Scientist: The target is a cysteine hydrolase from Fusibacter: MDALVVVDMQKGIFNKKHIRVYDDEVLISRINHMIDKCHLLGIPVIFLRYTGSYVLTPGTENWDIINELHFEENDVLIDKYCSDAFEAEAFVQALNELGIRHVYISGVFSHGCVQATVMGAVHKRYDVSLIEDAHSNLAPQANRIIDSVNSRMKKLGVSLLTTSDFIEYVKNT

The starting design is a 68-residue minibinder: DDNDEAAKVFKEVVEEFRVALEMAANPDDYREEIESLLEELESVATEYGVDEDEYEELVDEVLRELRK

Folding the sequences together gives this model.
């Protein structure tokens, strides 16, 4: 069974005026398109929420998922404290309870929690795909970092799909 | 004044970037982002005319915080 995983799309990351997520509007639009299709087809959507000590702390506005995403009450929301989501017992438990064998990873940051979670899936022997055009980061050369992460994951045997590939795939399954 | 506003913007930039570093498993993996932060801080300092001594103190503070 498949699940769309949306990594760390939190207000404290996206409400900045000086340092912004590269291509943030396009990223949000692509993730929403995938979320909407998953909702239509009954495919689980799992939102990951990073919990830190200062900016991304529970009970603060910064910690919440951004309002622009089509997050719904029935979607799965998992709090994590490490970059690799597979270190969160609640995430692994949710995957097992839902019978998920293939995770499709999107969100932020490309070379941080996104990359770490893709590698966590590989190490835990889950089937994993990276949505190659639906992850981003803050660096001034963000598109080079996106390309580098995509190339590295591909070399490690991780399946790569675009947002359009994902939409077409789930529509036909 | 310009120095007070520069210090305020400096702090905002640092706090905005701190999110990425909080999420890092290893700060060395974020070396390019740290370098970018320092370039942004230099740009802010230049824009607001922050003197060299104040700039160096602010950078030192940032680097100390990032190593915690």
């Amino acid at each position: 069974m498949d699940a769309l995983v949306v990594v760390d799309m939190q207000k404290g990351i996206f409400n900045k005026k000086h340092i912004r997520v590269y291509d943030d509007e396009v990223l949000i639009s692509r993730i929403n398109h995938m979320i909407d299709k998953c909702h239509l087809l009954g495919i689980p959507v799992i939102f990951l929420r990073y919990t830190g000590s200062y900016v991304l702390t529970p009970g603060t506005e910064n910690w919440d998922i951004i309002n622009e995403l089509h997050f719904e009450e029935n979607d799965v929301l998992i709090d994590k404290y490490c970059s690799d989501a597979f270190e969160a017992e609640a995430f692994v438990q949710a995957l097992n309870e839902l019978g998920i064998r293939h995770v499709y990873i999107s969100g932020v940051f490309s070379h941080g929690c996104v990359q770490a979670t893709v590698m966590g899936a590989v190490h835990k022997r889950y089937d994993v795909s990276l949505i190659e055009d639906a992850h981003s980061n803050l660096a001034p050369q963000a598109n080079r970092i996106i390309d580098s992460v995509n190339s590295r994951m591909k070399k490690l045997g991780v399946s790569l799909l675009t947002t359009s590939d994902f939409i077409e795939y789930v529509k036909n399954t | 004044d310009d120095n007070d506003e520069a210090a305020k913007v400096f702090k905002e930039v640092v706090e905005e970037f701190r999110v990425a570093l909080e999420m890092a498993a290893n700060p060395d993996d974020y070396r390019e982002e740290i370098e970018s932060l320092l370039e942004e801080l230099e740009s802010v300092a230049t824009e607001y005319g922050v003197d060299e001594d104040e700039y160096e103190e602010l950078v030192d503070e940032v680097l100390r915080e990032l190593r915690k």

What is the site like?

Colleague: It is mostly loops, mixing hydrophobic target residues such as Ile19, Tyr50, Phe109 and Leu138 with polar ones such as Lys17, Ser53 and His111. All structures and effects here are computed expectations and may not reflect real binding.

Scientist: Each round alters the template, the best binder so far. Is the A20E, E40H variant predicted to bind more tightly than the start?

Colleague: Yes, so it becomes the template. The start has no reliable pose. Now binder Glu20 lies against target Phe109 and hydrogen-bonds to His111 and the Leu138 backbone, which alanine's side chain cannot do. Binder His40 rests on target Ile19 and Pro140. Either substitution could be responsible.

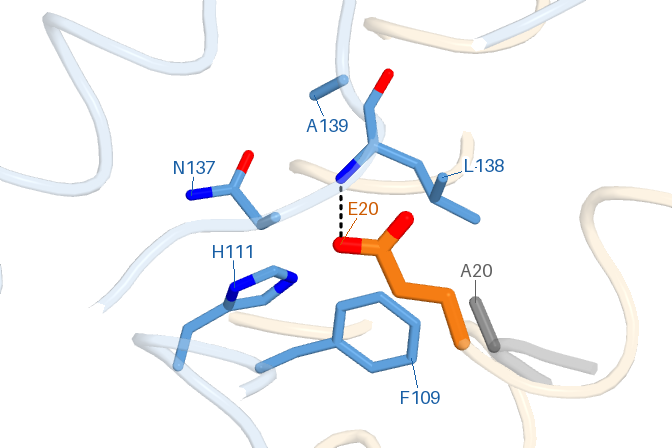
A20E near target Phe109, His111 and Leu138, with the old side chain gray, the new orange and target residues blue. These views use one predicted model apiece and draw its polar contacts as dashes; the text follows the consensus of the predictions, so the two can differ.

Scientist: Do R18S, V19A, E22Q and E33P strengthen or weaken predicted binding?

Colleague: They weaken it, leaving the pose uncertain. In the template, Val19 covers target Leu56 and Phe109, while Glu22 hydrogen-bonds to target Tyr50 and Ser53. Alanine offers less hydrophobic surface, and proline may disturb the binder's second helix.

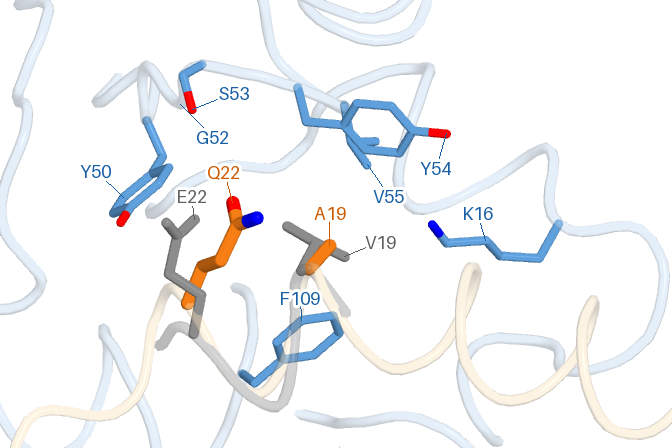
E22Q and V19A near target Tyr50, Ser53 and Phe109.

Scientist: What would you anticipate from V9F with M23R?

Colleague: A large predicted decline, with no dependable pose. The template's Val9 touches target His18, and its Met23 nestles among target Tyr50, Phe109 and Cys113. Burying arginine's charge there is probably costly.

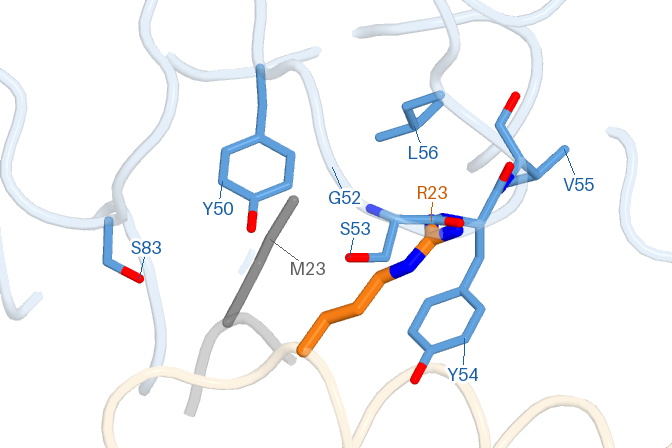
M23R, overlaid on the template's pose, near target Tyr50, Leu56 and Ser83.

Scientist: True or false: V9I with M23F changes predicted binding very little.

Colleague: True, and the template stays. Binder Ile9 still touches target His18. Binder Phe23 keeps methionine's hydrophobic partners and adds target Ile13 and Leu56, but the pose shifts and the backbone hydrogen bond to target Ser83 disappears. Gains and losses may cancel.

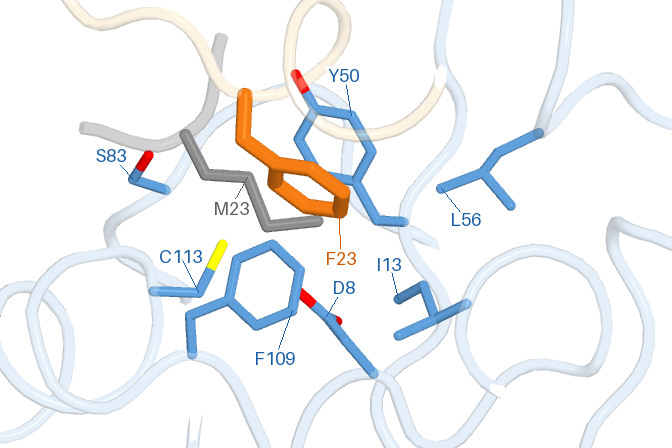
M23F near target Ile13, Tyr50, Phe109 and Cys113.

Scientist: Should E22P with M23H bind more tightly?

Colleague: No, predicted binding is far weaker, and the pose is unresolved. Proline removes binder Glu22's hydrogen bonds and may distort the helix, while histidine brings polarity into Met23's hydrophobic surroundings.

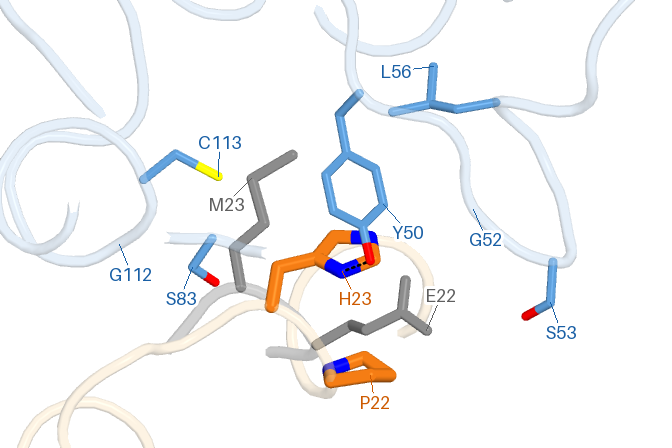
M23H and E22P near target Tyr50, Ser53 and Cys113.

Scientist: Are E22A and D29E expected to strengthen binding or weaken it?

Colleague: To weaken it. Binder Ala22 only grazes target Tyr50, without glutamate's hydrogen bonds. Binder Glu29 loses aspartate's hydrogen bond to target Gln115 and salt bridge to Arg152, suggesting that length matters as well as charge.

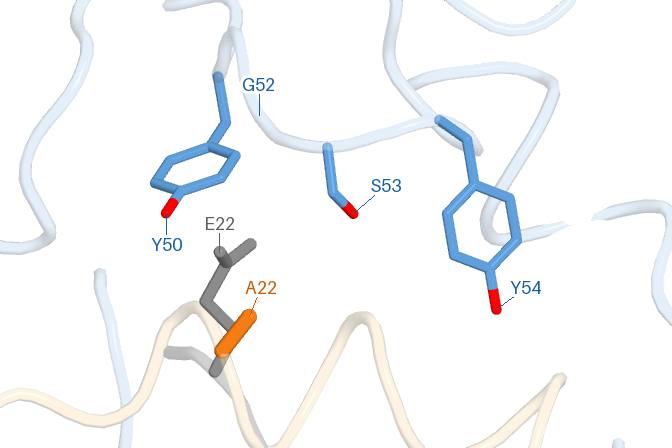
E22A near target Tyr50, Ser53 and Tyr54.

Scientist: What outcome would you expect from E16Y and E22I?

Colleague: A steep predicted decline, without a credible pose. The template's Glu16 hydrogen-bonds to the backbone of target Lys17, His18 and Ile19. Tyrosine is unlikely to reproduce that, and isoleucine cannot make Glu22's side-chain bonds.

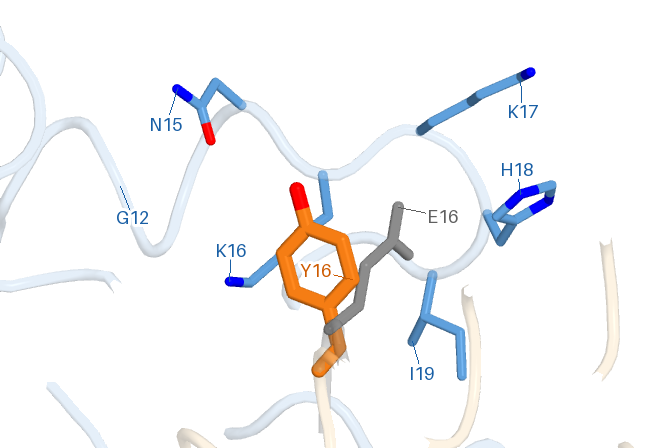
E16Y, overlaid on the template's pose, near target Lys17, His18 and Ile19.

Scientist: True or false: R18Y, E20I, A25V and D29K together barely alter predicted binding.

Colleague: False; it deteriorates. Binder Tyr18 keeps arginine's contact with target Tyr54, and Val25 merely brushes target Ser83. But binder Ile20 loses glutamate's hydrogen bonds, and Lys29 loses the salt bridge to target Arg152, a like charge. Those polar losses are plausible causes.

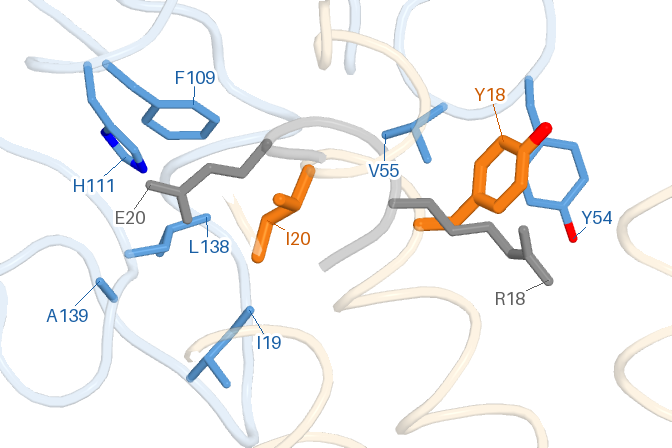
E20I and R18Y near target Tyr54, Phe109, His111 and Leu138.

Scientist: Is E16D with A24V predicted to bind more tightly?

Colleague: Yes, and both carry forward. The shorter binder Asp16 still hydrogen-bonds to the backbone of target Lys17 and His18, though no longer Ile19. Binder Val24 sits against target His111, which alanine scarcely reached. That fuller packing may help, but neither substitution is tested alone.

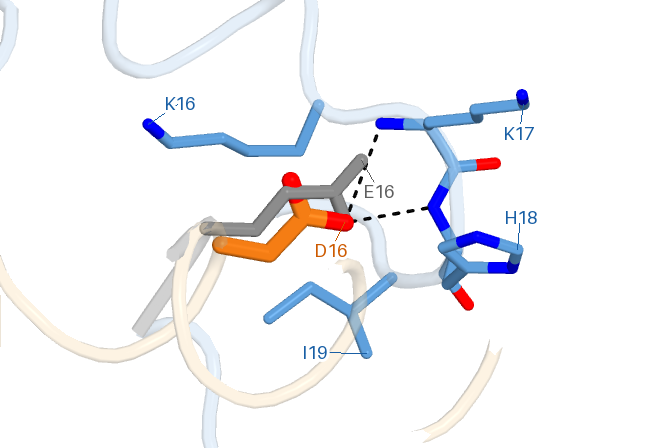
E16D near target Lys16, Lys17, His18 and Ile19.

Scientist: Which way do F17Y and Y30R move predicted binding?

Colleague: Neither way, so the template stays. Binder Tyr17 keeps phenylalanine's contact with target Ile19 but loses Pro140, while binder His40 picks up target His18. Binder position 30 makes no lasting contact before or after.

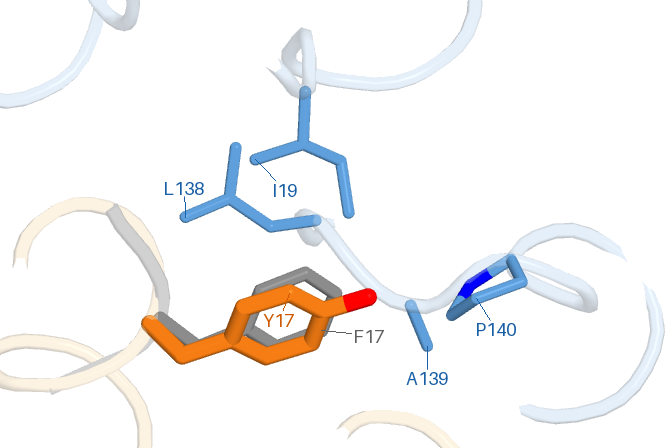
F17Y near target Ile19 and Pro140.

Scientist: If you tried R18A, E20F, E22W and V24T, what would you anticipate?

Colleague: A large predicted decline, with no trustworthy pose. Bulky rings replace binder Glu20 and Glu22, probably sacrificing their hydrogen bonds and crowding the site, while Ala18 offers target Tyr54 less surface.

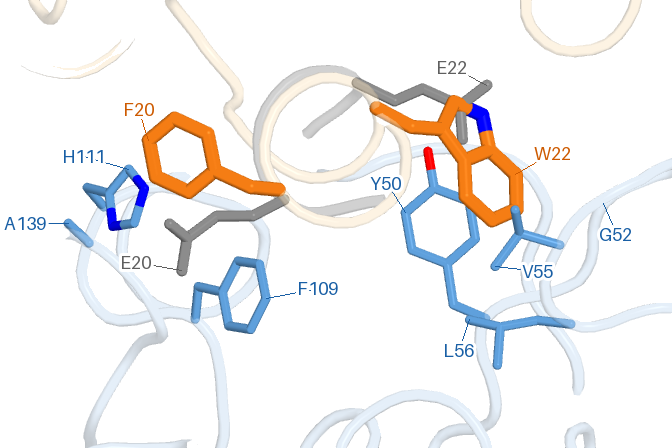
E20F and E22W near target Tyr50, Phe109 and His111.

Scientist: True or false: R18V, E20R, E33K and E39Y leave predicted binding much as it is.

Colleague: False; it deteriorates sharply, and the pose becomes uncertain. Binder Glu20 and Glu33 hydrogen-bond to the target's Leu138 backbone and His111, respectively. Reversing both charges probably disrupts those bonds.

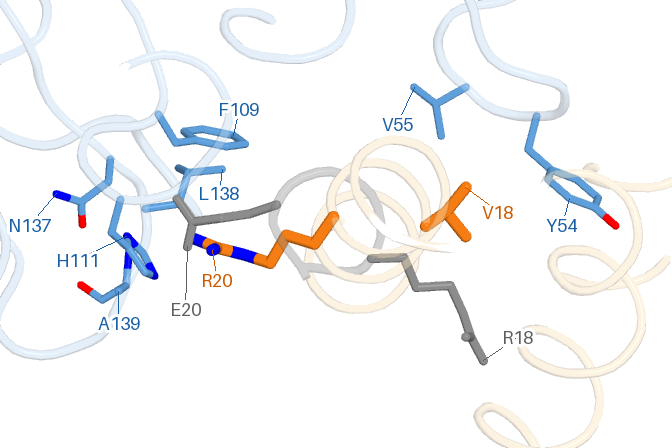
E20R and R18V near target Tyr54, His111 and Leu138.

Scientist: Does the V9M, E12A, V19L, E33K variant bind more tightly in the prediction?

Colleague: No, far more weakly, with no settled pose. Alanine cannot keep binder Glu12's salt bridge to target Lys17 or hydrogen bond to His18. Binder Glu33 is reversed again, and leucine may fit Val19's space poorly. The causes cannot be separated.

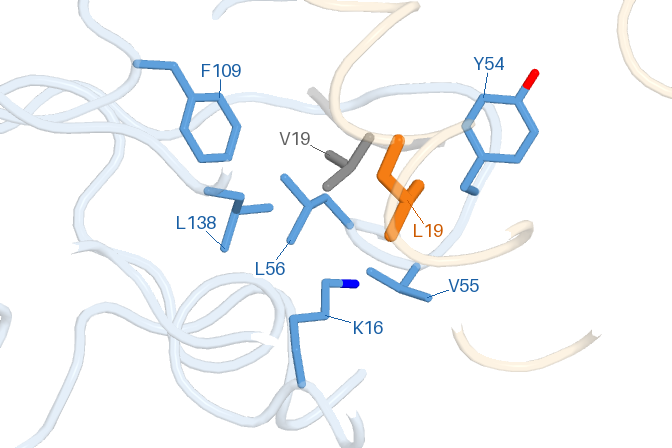
V19L, overlaid on the template's pose, near target Leu56 and Phe109.

Scientist: Would F17I, E22R, M23A and E39A strengthen or weaken predicted binding?

Colleague: Weaken it greatly, leaving no reliable pose. Binder Ala23 would vacate methionine's pocket beside target Phe109, and Arg22 reverses the charge facing target Tyr50 and Ser53. Either could be costly.

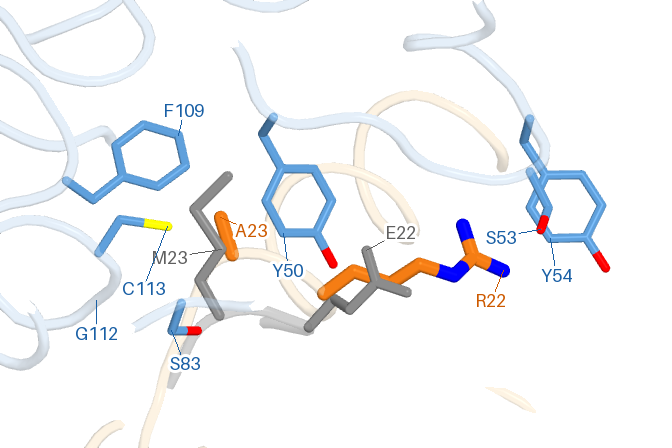
M23A and E22R near target Tyr50, Ser53 and Phe109.

Scientist: What do you expect from V19A with E39D?

Colleague: A large predicted decline, and an unresolved pose. Binder Glu39 only skims target Gln141, so losing Val19's cover over target Leu56 and Phe109 seems the likelier cause.

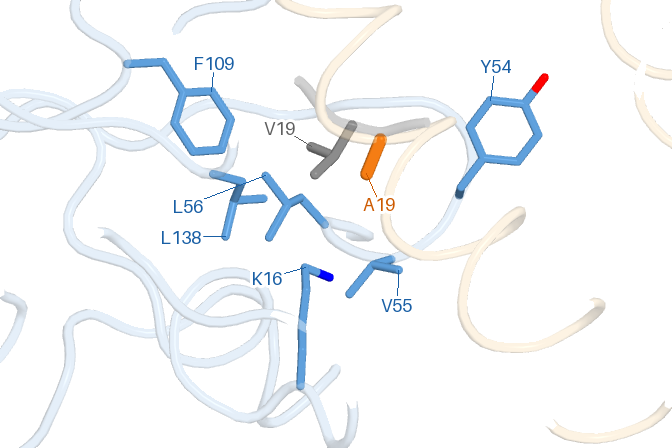
V19A near target Leu56 and Phe109.

Scientist: True or false: F17Y, A25T, E32G and E35R hardly change predicted binding.

Colleague: False; it improves, giving a new template. Binder Tyr17 again keeps target Ile19 and loses Pro140, Thr25 grazes target Ser83, and Gly32 and Arg35 make no stable contact. Binder His40 gains target His18, while Val19 loses target Phe109. These contacts do not explain the improvement.

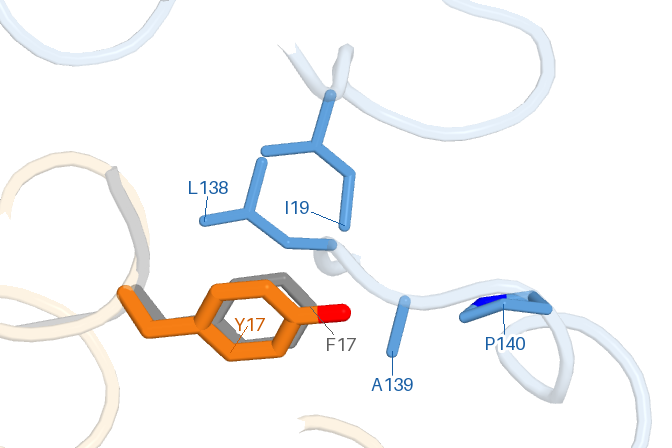
F17Y near target Ile19, Leu138 and Pro140.

Scientist: Is tighter binding predicted for E33D with S36I?

Colleague: Yes, and both are kept. Binder Asp33 preserves glutamate's hydrogen bond to target His111. Binder Ile36 lies against target Pro140 and Gln141, where serine only brushed Gln141, and binder Val19 regains target Phe109. The added hydrophobic packing plausibly helps.

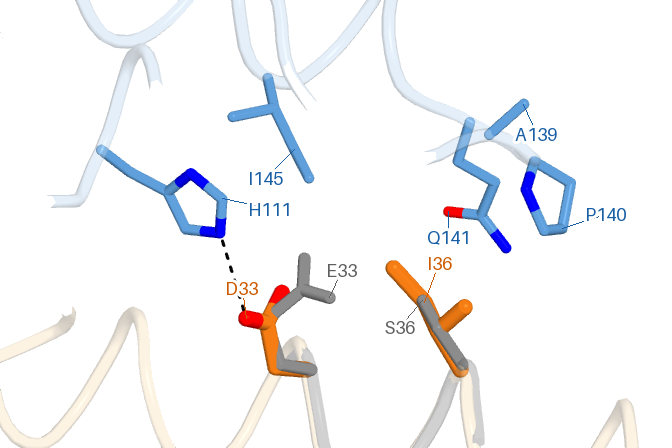
E33D and S36I near target His111, Pro140 and Gln141.

Scientist: Which design comes out best overall?

Colleague: That one, with a confident modelled interface and far better predicted binding than the start: DDNDEAAKVFKEVVEDYRVELEMVTNPDDYRGDIRILLEHLESVATEYGVDEDEYEELVDEVLRELRK

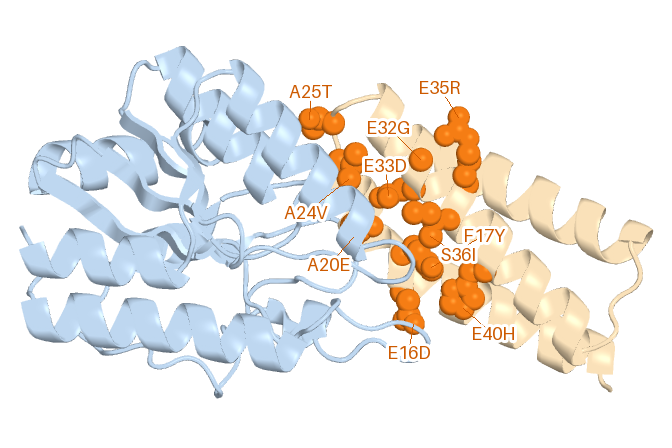
The final complex, target pale blue and binder pale orange, with side chains that differ from the start as orange spheres.

Scientist: So what does this target want from a binder?

Colleague: The predictions favor a hydrophobic center surrounded by acidic side chains, though substitutions always come in groups, so individual roles are inferred. The center is binder Val19 and Met23, covering target Leu56, Phe109, Tyr50 and Cys113; phenylalanine also appears tolerated at 23. Binder Tyr17, Val24 and Ile36 extend the packing to target Ile19, His111 and Pro140.

Around these, binder Glu12 pairs with target Lys17, and Asp16 and Glu20 hydrogen-bond to the target's loop backbone. Binder Glu22 engages target Tyr50 and Ser53, Asp29 meets target Gln115 and Arg152, and Asp33 holds target His111.

The predictions argue against reversing those charges, swapping the acids for hydrophobic residues or proline, lengthening binder Asp29, shrinking Val19, or putting a small, polar or charged side chain in place of Met23.